Biochemist: How does a binder grip a surface where acidic side chains, which like to stay in water, lie among small hydrophobic ones? That is the problem at this largely helical site on bacterial 2-iminobutanoate/2-iminopropanoate deaminase.

The target sequence is: MKKVFGKAAVPLSMAVRAGDYVYVSGQVPVVDGKVVEGGIEAQTAAVLDHVTAVLETAGCTMSDVVKTFAILTSASDFEAFNKVYATYFPVEPPARTTVEAGLMAADIMVEIEAIAYKPIG

The starting binder, a nanobody, is: QVQLVESGGGMVQPGGSLRLSCAASGFSISLYILSWVRRAPGKGPEWVSTISIRGGYTNYADSVKGRFTISRDNAKNTLYLQMNSLKPEDTALYYCAAYSAVEGKRHWGQGTQVTVSS

This is the structural model for those sequences.
Amino acid sequence: MKKVFGKAAVPLSMAVRAGDYVYVSGQVPVVDGKVVEGGIEAQTAAVLDHVTAVLETAGCTMSDVVKTFAILTSASDFEAFNKVYATYFPVEPPARTTVEAGLMAADIMVEIEAIAYKPIG
Amino acid sequence: QVQLVESGGGMVQPGGSLRLSCAASGFSISLYILSWVRRAPGKGPEWVSTISIRGGYTNYADSVKGRFTISRDNAKNTLYLQMNSLKPEDTALYYCAAYSAVEGKRHWGQGTQVTVSS
């Protein structure tokens, strides 16, 4: 059975649980309607903070994440992105896909979605 | 009910130091991005600093970088701002703010006054 967590202004849920898996919608580096200042490092931290908070509504932590999908607007940011990303997954990091692609709003440099695995006993 | 209460403001001479605190009640700060924002006389709000939910990443406005240090103590449910080498232009009402993507809105404190003058 599908369970939805959180609502958004566009047609998506912040997260969806299907069985033992939780799917987190792509998070963007927006705080209070504004893209955070500080470039890719600040934006990556904000995005992963959002993933963390959304996972908690579904009873999951970052250690439950088994897959991430990261979109960067510039491949030249890959090293700086990884520097911050590593601090959020210091032990047994999840599987990951990272791509370079355009994103839906100006000044957004990164978007990350996540899949968590946490059996419901 | 969600509340943020700042303290630690006051008058200080140029070059002095102050430590601001922001105590949260009615919620746990552990899942919130925390920030300091200030409002100088006759000016709009100016972002000062932000700290990630686990404290591993901090960012500062250029005007305070190297002089101010943001920190958080999730066990005490409190945010801090250590302000060193204070200048007259740091005179402002300092607010803490808490943001969660789940809520999609920011919670604000009432502010604490910092005045830097001889």

Structural biologist: All the structures and binding effects here come from computation rather than measurement. Numbering runs sequentially along each chain, without an antibody scheme.

Biochemist: Binder I33, in CDR1, rests against target D49. Does I33→T represent a predicted improvement in binding?

Structural biologist: No, a regression, and no reliable bound arrangement emerges. Threonine is smaller and more polar, so it may supply too little packing surface. The starting sequence remains the working design.

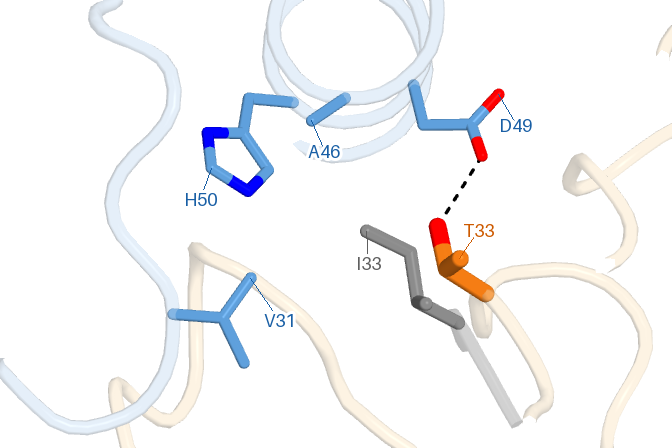
I33→T is shown with the old side chain gray, the new one orange, and target V31, A46, D49 and H50 blue. The close-ups each come from a single predicted structure, whose polar contacts are dashed; the discussion ignores those that don't recur across predictions.

Biochemist: In CDR2, binder Y57 lies against target E41, A42 and A45 and hydrogen-bonds to the A42 backbone. Does Y57→F make the association less stable?

Structural biologist: No, the modelled association becomes more stable. Phenylalanine keeps the packing without the hydrogen bond, while binder R54 loses its packing against target Y88. Perhaps the hydroxyl's bond does not repay the cost of taking it out of water. F57 joins the working design.

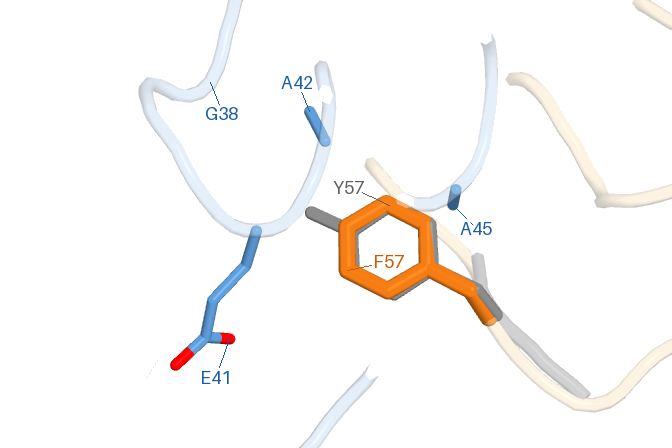
Y57→F is shown with target G38, E41, A42 and A45.

Biochemist: Binder S30 in CDR1 has no steady partner. In CDR2, S52 grazes target D49 and Y88, and R54 grazes target T52, M62 and Y88. What is the expected outcome of S30→R + S52→A + R54→G?

Structural biologist: Probably improved binding, and all three carry forward. R30 forms a salt bridge with target E56, A52 still only brushes the same neighbors, and the G54 backbone hydrogen-bonds to target D49 and Y88. Charge pairing and a closer backbone approach could both contribute, but no single mutation can take the credit.

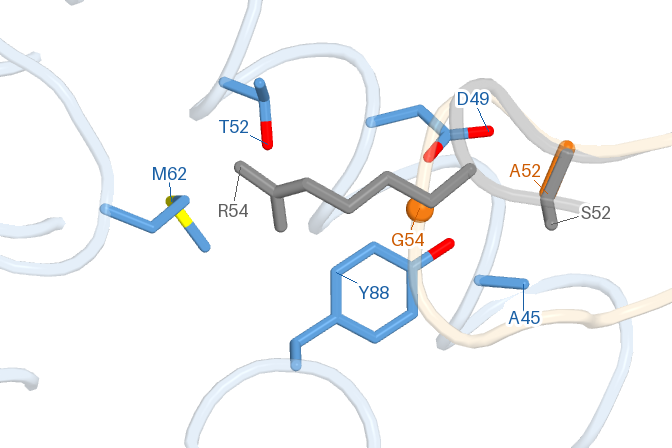
S52→A + R54→G is shown with target A45, D49, T52, M62 and Y88.

Biochemist: In the binder's CDR3, Y99 contacts target V31, D32 and H50, G104 has no lasting contact, and R106 leans on target D32. Would Y99→H + G104→S + R106→I help or hurt?

Structural biologist: Hurt badly, by prediction, so none is kept. The binder's placement is too uncertain to read contacts. Shrinking the aromatic ring or removing a positive charge beside an aspartate could matter, but this design cannot separate the causes.

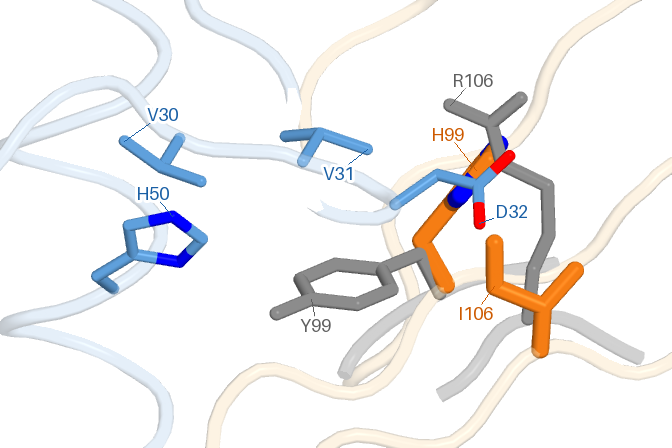
Y99→H + R106→I is shown with target V30, V31, D32 and H50.

Biochemist: The backbone of binder G55, in CDR2, hydrogen-bonds to target T87. Is G55→Y an improvement?

Structural biologist: No, a large predicted regression, with no dependable model of the complex. The loop may need glycine's backbone freedom, or may lack room for a ring. G55 stays.

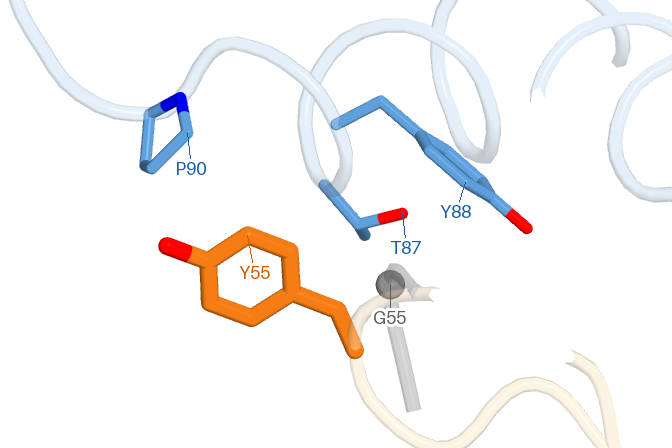
G55→Y is shown with target T87, Y88 and P90.

Biochemist: Binder I53, also in CDR2, meets target D49 through packing and a backbone hydrogen bond. Does I53→K make the association less stable?

Structural biologist: Yes, it is predicted to be far less stable, and I53 stays. No trustworthy binding geometry emerges. Lysine might seem a natural partner for aspartate, but the branched hydrocarbon of isoleucine probably supports this stretch better than a flexible, charged chain.

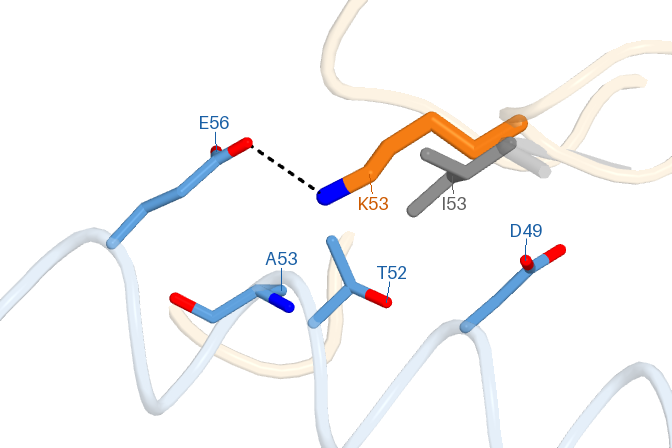
I53→K is shown with target D49, T52, A53 and E56.

Biochemist: Back at binder I33, which lies against target D49, what is the expected outcome of I33→S?

Structural biologist: Probably greatly diminished binding, so isoleucine is retained. Serine hardly reaches D49. Together with the threonine result, this suggests that the position needs nonpolar bulk even though its neighbor is charged.

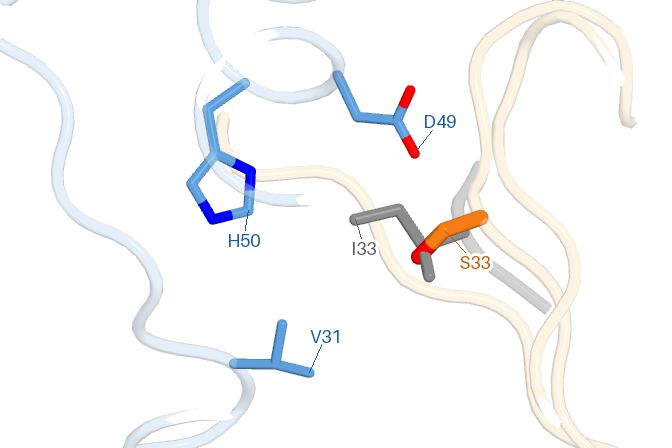
I33→S is shown with target V31, D49 and H50.

Biochemist: Binder R106 in CDR3 sits against target D32. Would R106→H help or hurt the interaction?

Structural biologist: Hurt, in the prediction, so R106 remains. Histidine keeps the packing and adds a hydrogen bond to D32, so the contacts alone do not explain the loss. Being mostly neutral, it may give up arginine's longer-range attraction to the acidic loop.

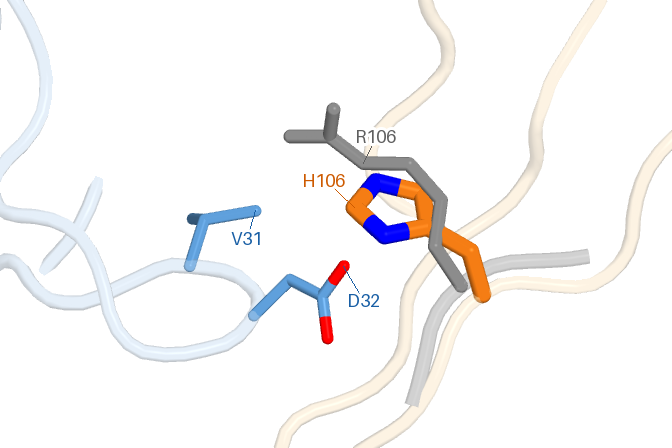
R106→H is shown with target V31 and D32.

Biochemist: Binder V102, in CDR3, nestles against A53 and T57 on a target helix. Does V102→Y improve binding?

Structural biologist: No, the computed result is a large regression, and valine stays. Tyrosine still contacts T57 but loses A53. The ring is probably too large to settle where valine fits.

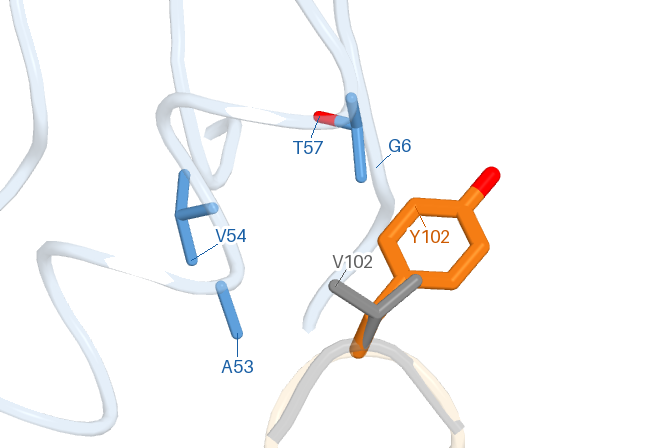
V102→Y is shown with target G6, A53, V54 and T57.

Biochemist: Nearby, binder S100 only skims target A53. Does S100→N destabilize the association?

Structural biologist: No, the predicted association becomes more stable, and N100 enters the working design. Asparagine itself still just skims A53, but binder V102 gains packing against target V54. The benefit may be indirect, through the shape of CDR3.

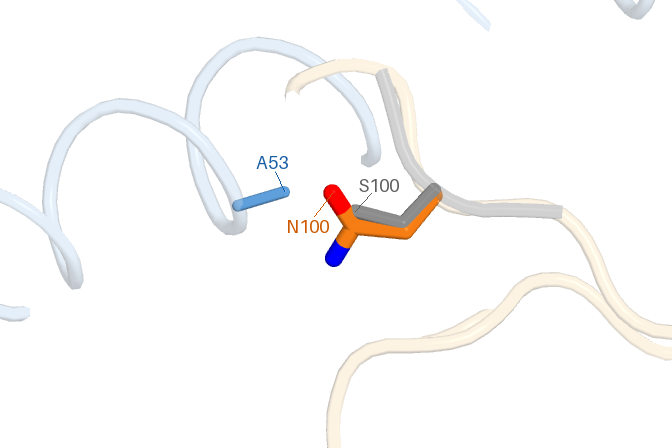
S100→N is shown with target A53.

Biochemist: Binder L31 in CDR1 lies along target E56. What outcome is expected from L31→R?

Structural biologist: Probably much weaker binding, so leucine is kept. Arginine preserves the packing and adds a salt bridge to E56, which leaves the loss unexplained by contacts. Binder R30 already pairs with that glutamate, so another positive charge might bring more repulsion and desolvation cost than benefit.

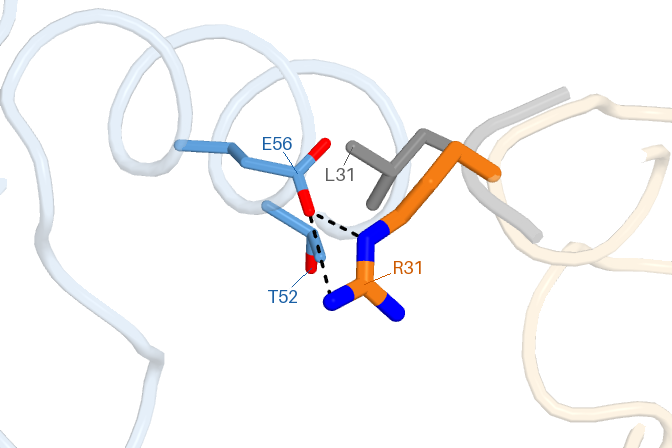
L31→R is shown with target T52 and E56.

Biochemist: Binder G54 in CDR2 makes backbone hydrogen bonds to target D49 and Y88. Would G54→T help or hurt?

Structural biologist: It is predicted to hurt, and glycine stays. Threonine rests against Y88, but those hydrogen bonds disappear, as does the bond from binder G55 to target T87. A side chain branched close to the backbone may reshape the loop.

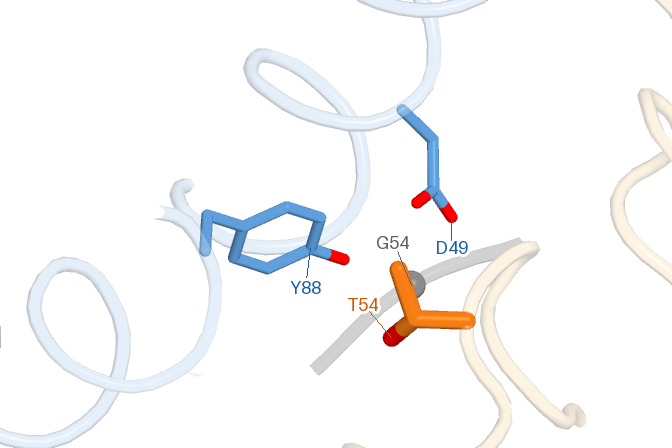
G54→T is shown with target D49 and Y88.

Biochemist: Binder F57 now contacts target E41, A42, A45 and V84. Binder Y99 contacts target V31, D32 and H50 and hydrogen-bonds to the D32 backbone, while binder V102 touches target A53, V54 and T57. Is F57→Y + Y99→H + V102→A an improvement?

Structural biologist: No, a large regression is predicted, and the working design is unchanged. The complex is too uncertain to assign contacts. Restoring the hydroxyl reverses an earlier gain, and the CDR3 mutations remove packing surface, but their shares of the loss are unknown.

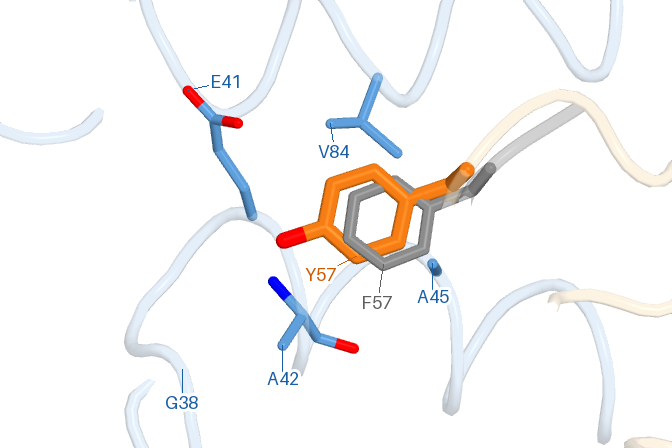
F57→Y is shown with target G38, E41, A42, A45 and V84.

Biochemist: Binder A101, in CDR3, touches target H50. Does A101→M make the association less stable?

Structural biologist: No, modelled stability is about the same. Methionine also lies against H50 without gaining another partner. There seems to be room for a longer chain but little reward for it, so A101 stays.

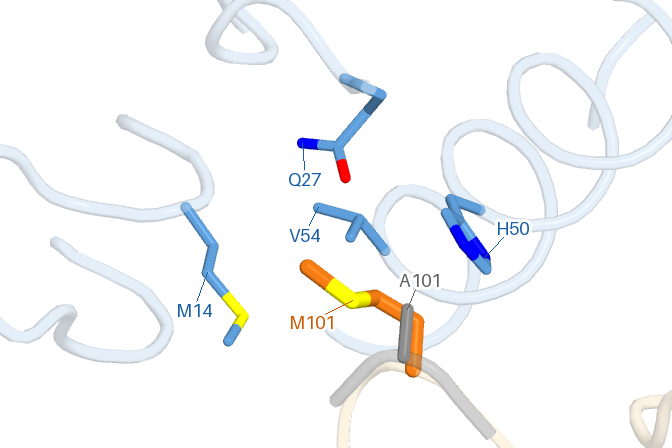
A101→M is shown with target M14, Q27, H50 and V54.

Biochemist: With binder V102 seated against target A53, V54 and T57, what is the expected outcome of V102→D?

Structural biologist: Probably sharply diminished binding, so it is not adopted. Aspartate keeps only T57, and binder G55 loses its hydrogen bond to target T87. A carboxylate is costly to bury on a largely nonpolar patch. With the tyrosine result, this suggests that both size and hydrophobicity matter.

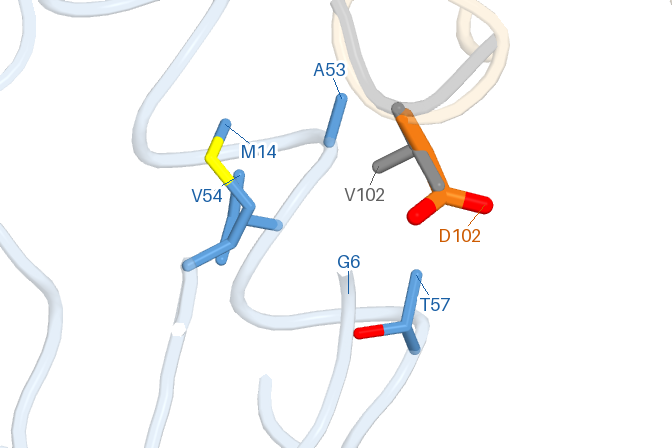
V102→D is shown with target G6, M14, A53, V54 and T57.

Biochemist: Returning to binder G54, with its backbone bonds to target D49 and Y88, would G54→V help or hurt?

Structural biologist: Hurt, according to the prediction, so glycine remains. Valine keeps those bonds and adds packing against Y88, yet binder G55 loses its bond to target T87. Threonine causes that same loss, which suggests that branching here disturbs the neighboring backbone.

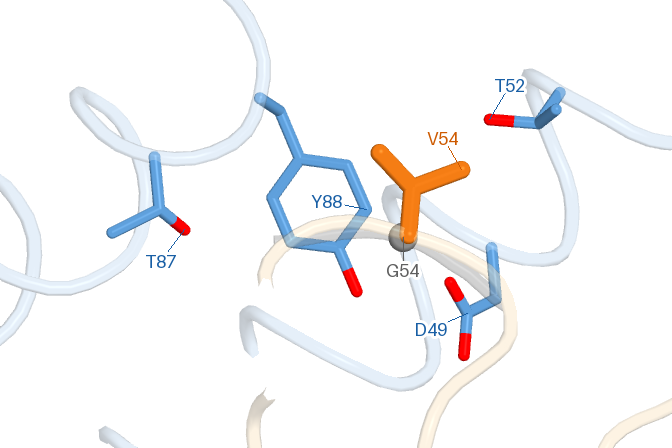
G54→V is shown with target D49, T52, T87 and Y88.

Biochemist: Binder Y99 spans target V31, D32 and H50 and bonds to the D32 backbone. Does Y99→H alone represent an improvement?

Structural biologist: No, a large predicted regression, and tyrosine stays. Histidine keeps V31 and hydrogen-bonds to H50, but loses D32 and the packing on H50. Over in CDR2, binder G54 and G55 lose their backbone bonds to target D49, Y88 and T87. Tyrosine's reach may help seat the whole binder. This mutation could account for much of the loss in both combinations containing it, though that does not clear the other mutations.

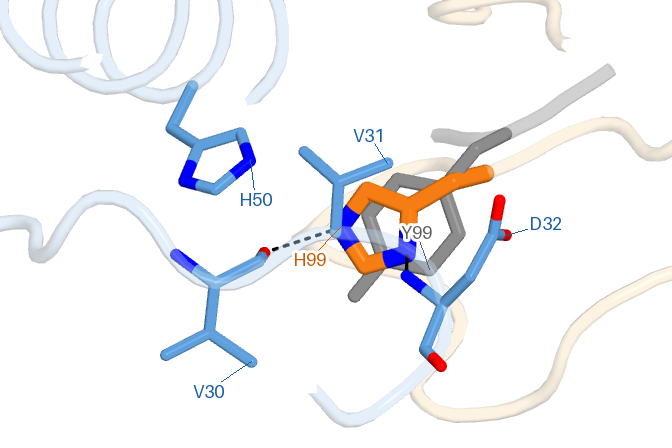
Y99→H is shown with target V30, V31, D32 and H50.

Biochemist: Which design comes out best overall?

Structural biologist: The one carrying S30→R + S52→A + R54→G + Y57→F + S100→N. It is predicted to bind far better than the start, and its interface is modelled with confidence.

Its sequence is: QVQLVESGGGMVQPGGSLRLSCAASGFSIRLYILSWVRRAPGKGPEWVSTIAIGGGFTNYADSVKGRFTISRDNAKNTLYLQMNSLKPEDTALYYCAAYNAVEGKRHWGQGTQVTVSS

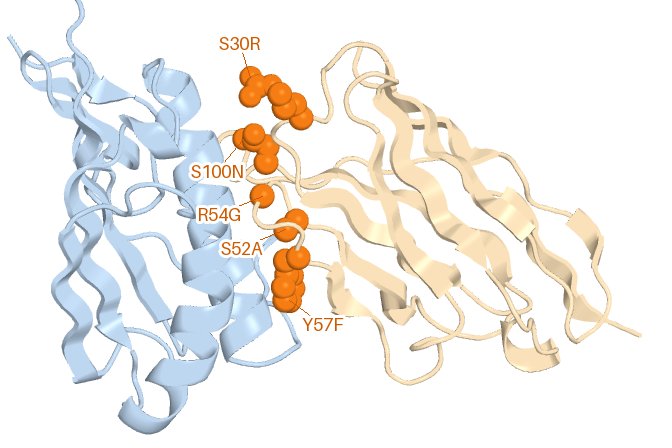
The whole final complex is shown with the target pale blue, the binder pale orange, and side chains that differ from the start as orange spheres.

Biochemist: So what does this target want from a binder?

Structural biologist: The predictions favor well-fitted nonpolar side chains against the helices, even beside acidic residues. That means binder L31 on target E56, binder I33 and I53 on target D49, phenylalanine at binder 57 over target E41, A42, A45 and V84, and a compact valine at binder 102 on target A53, V54 and T57.

They also favor glycines at binder 54 and 55, whose backbones bond to target D49, Y88 and T87, and tyrosine at binder 99, bridging target V31, D32 and H50. Arginine suits binder 106, beside target D32, and appears to suit binder 30, beside target E56, although that mutation is never tested alone. Asparagine at binder 100 seems to help indirectly, and binder 101 accepts alanine or methionine.

The predictions argue against small polar residues at binder 33, bulky or branched replacements for the CDR2 glycines, histidine at binder 99 or 106, and a large ring or negative charge at binder 102. They also disfavor positive charge at binder 31 or 53: a nearby acid on the target is not reason enough to replace a hydrophobic side chain that fits.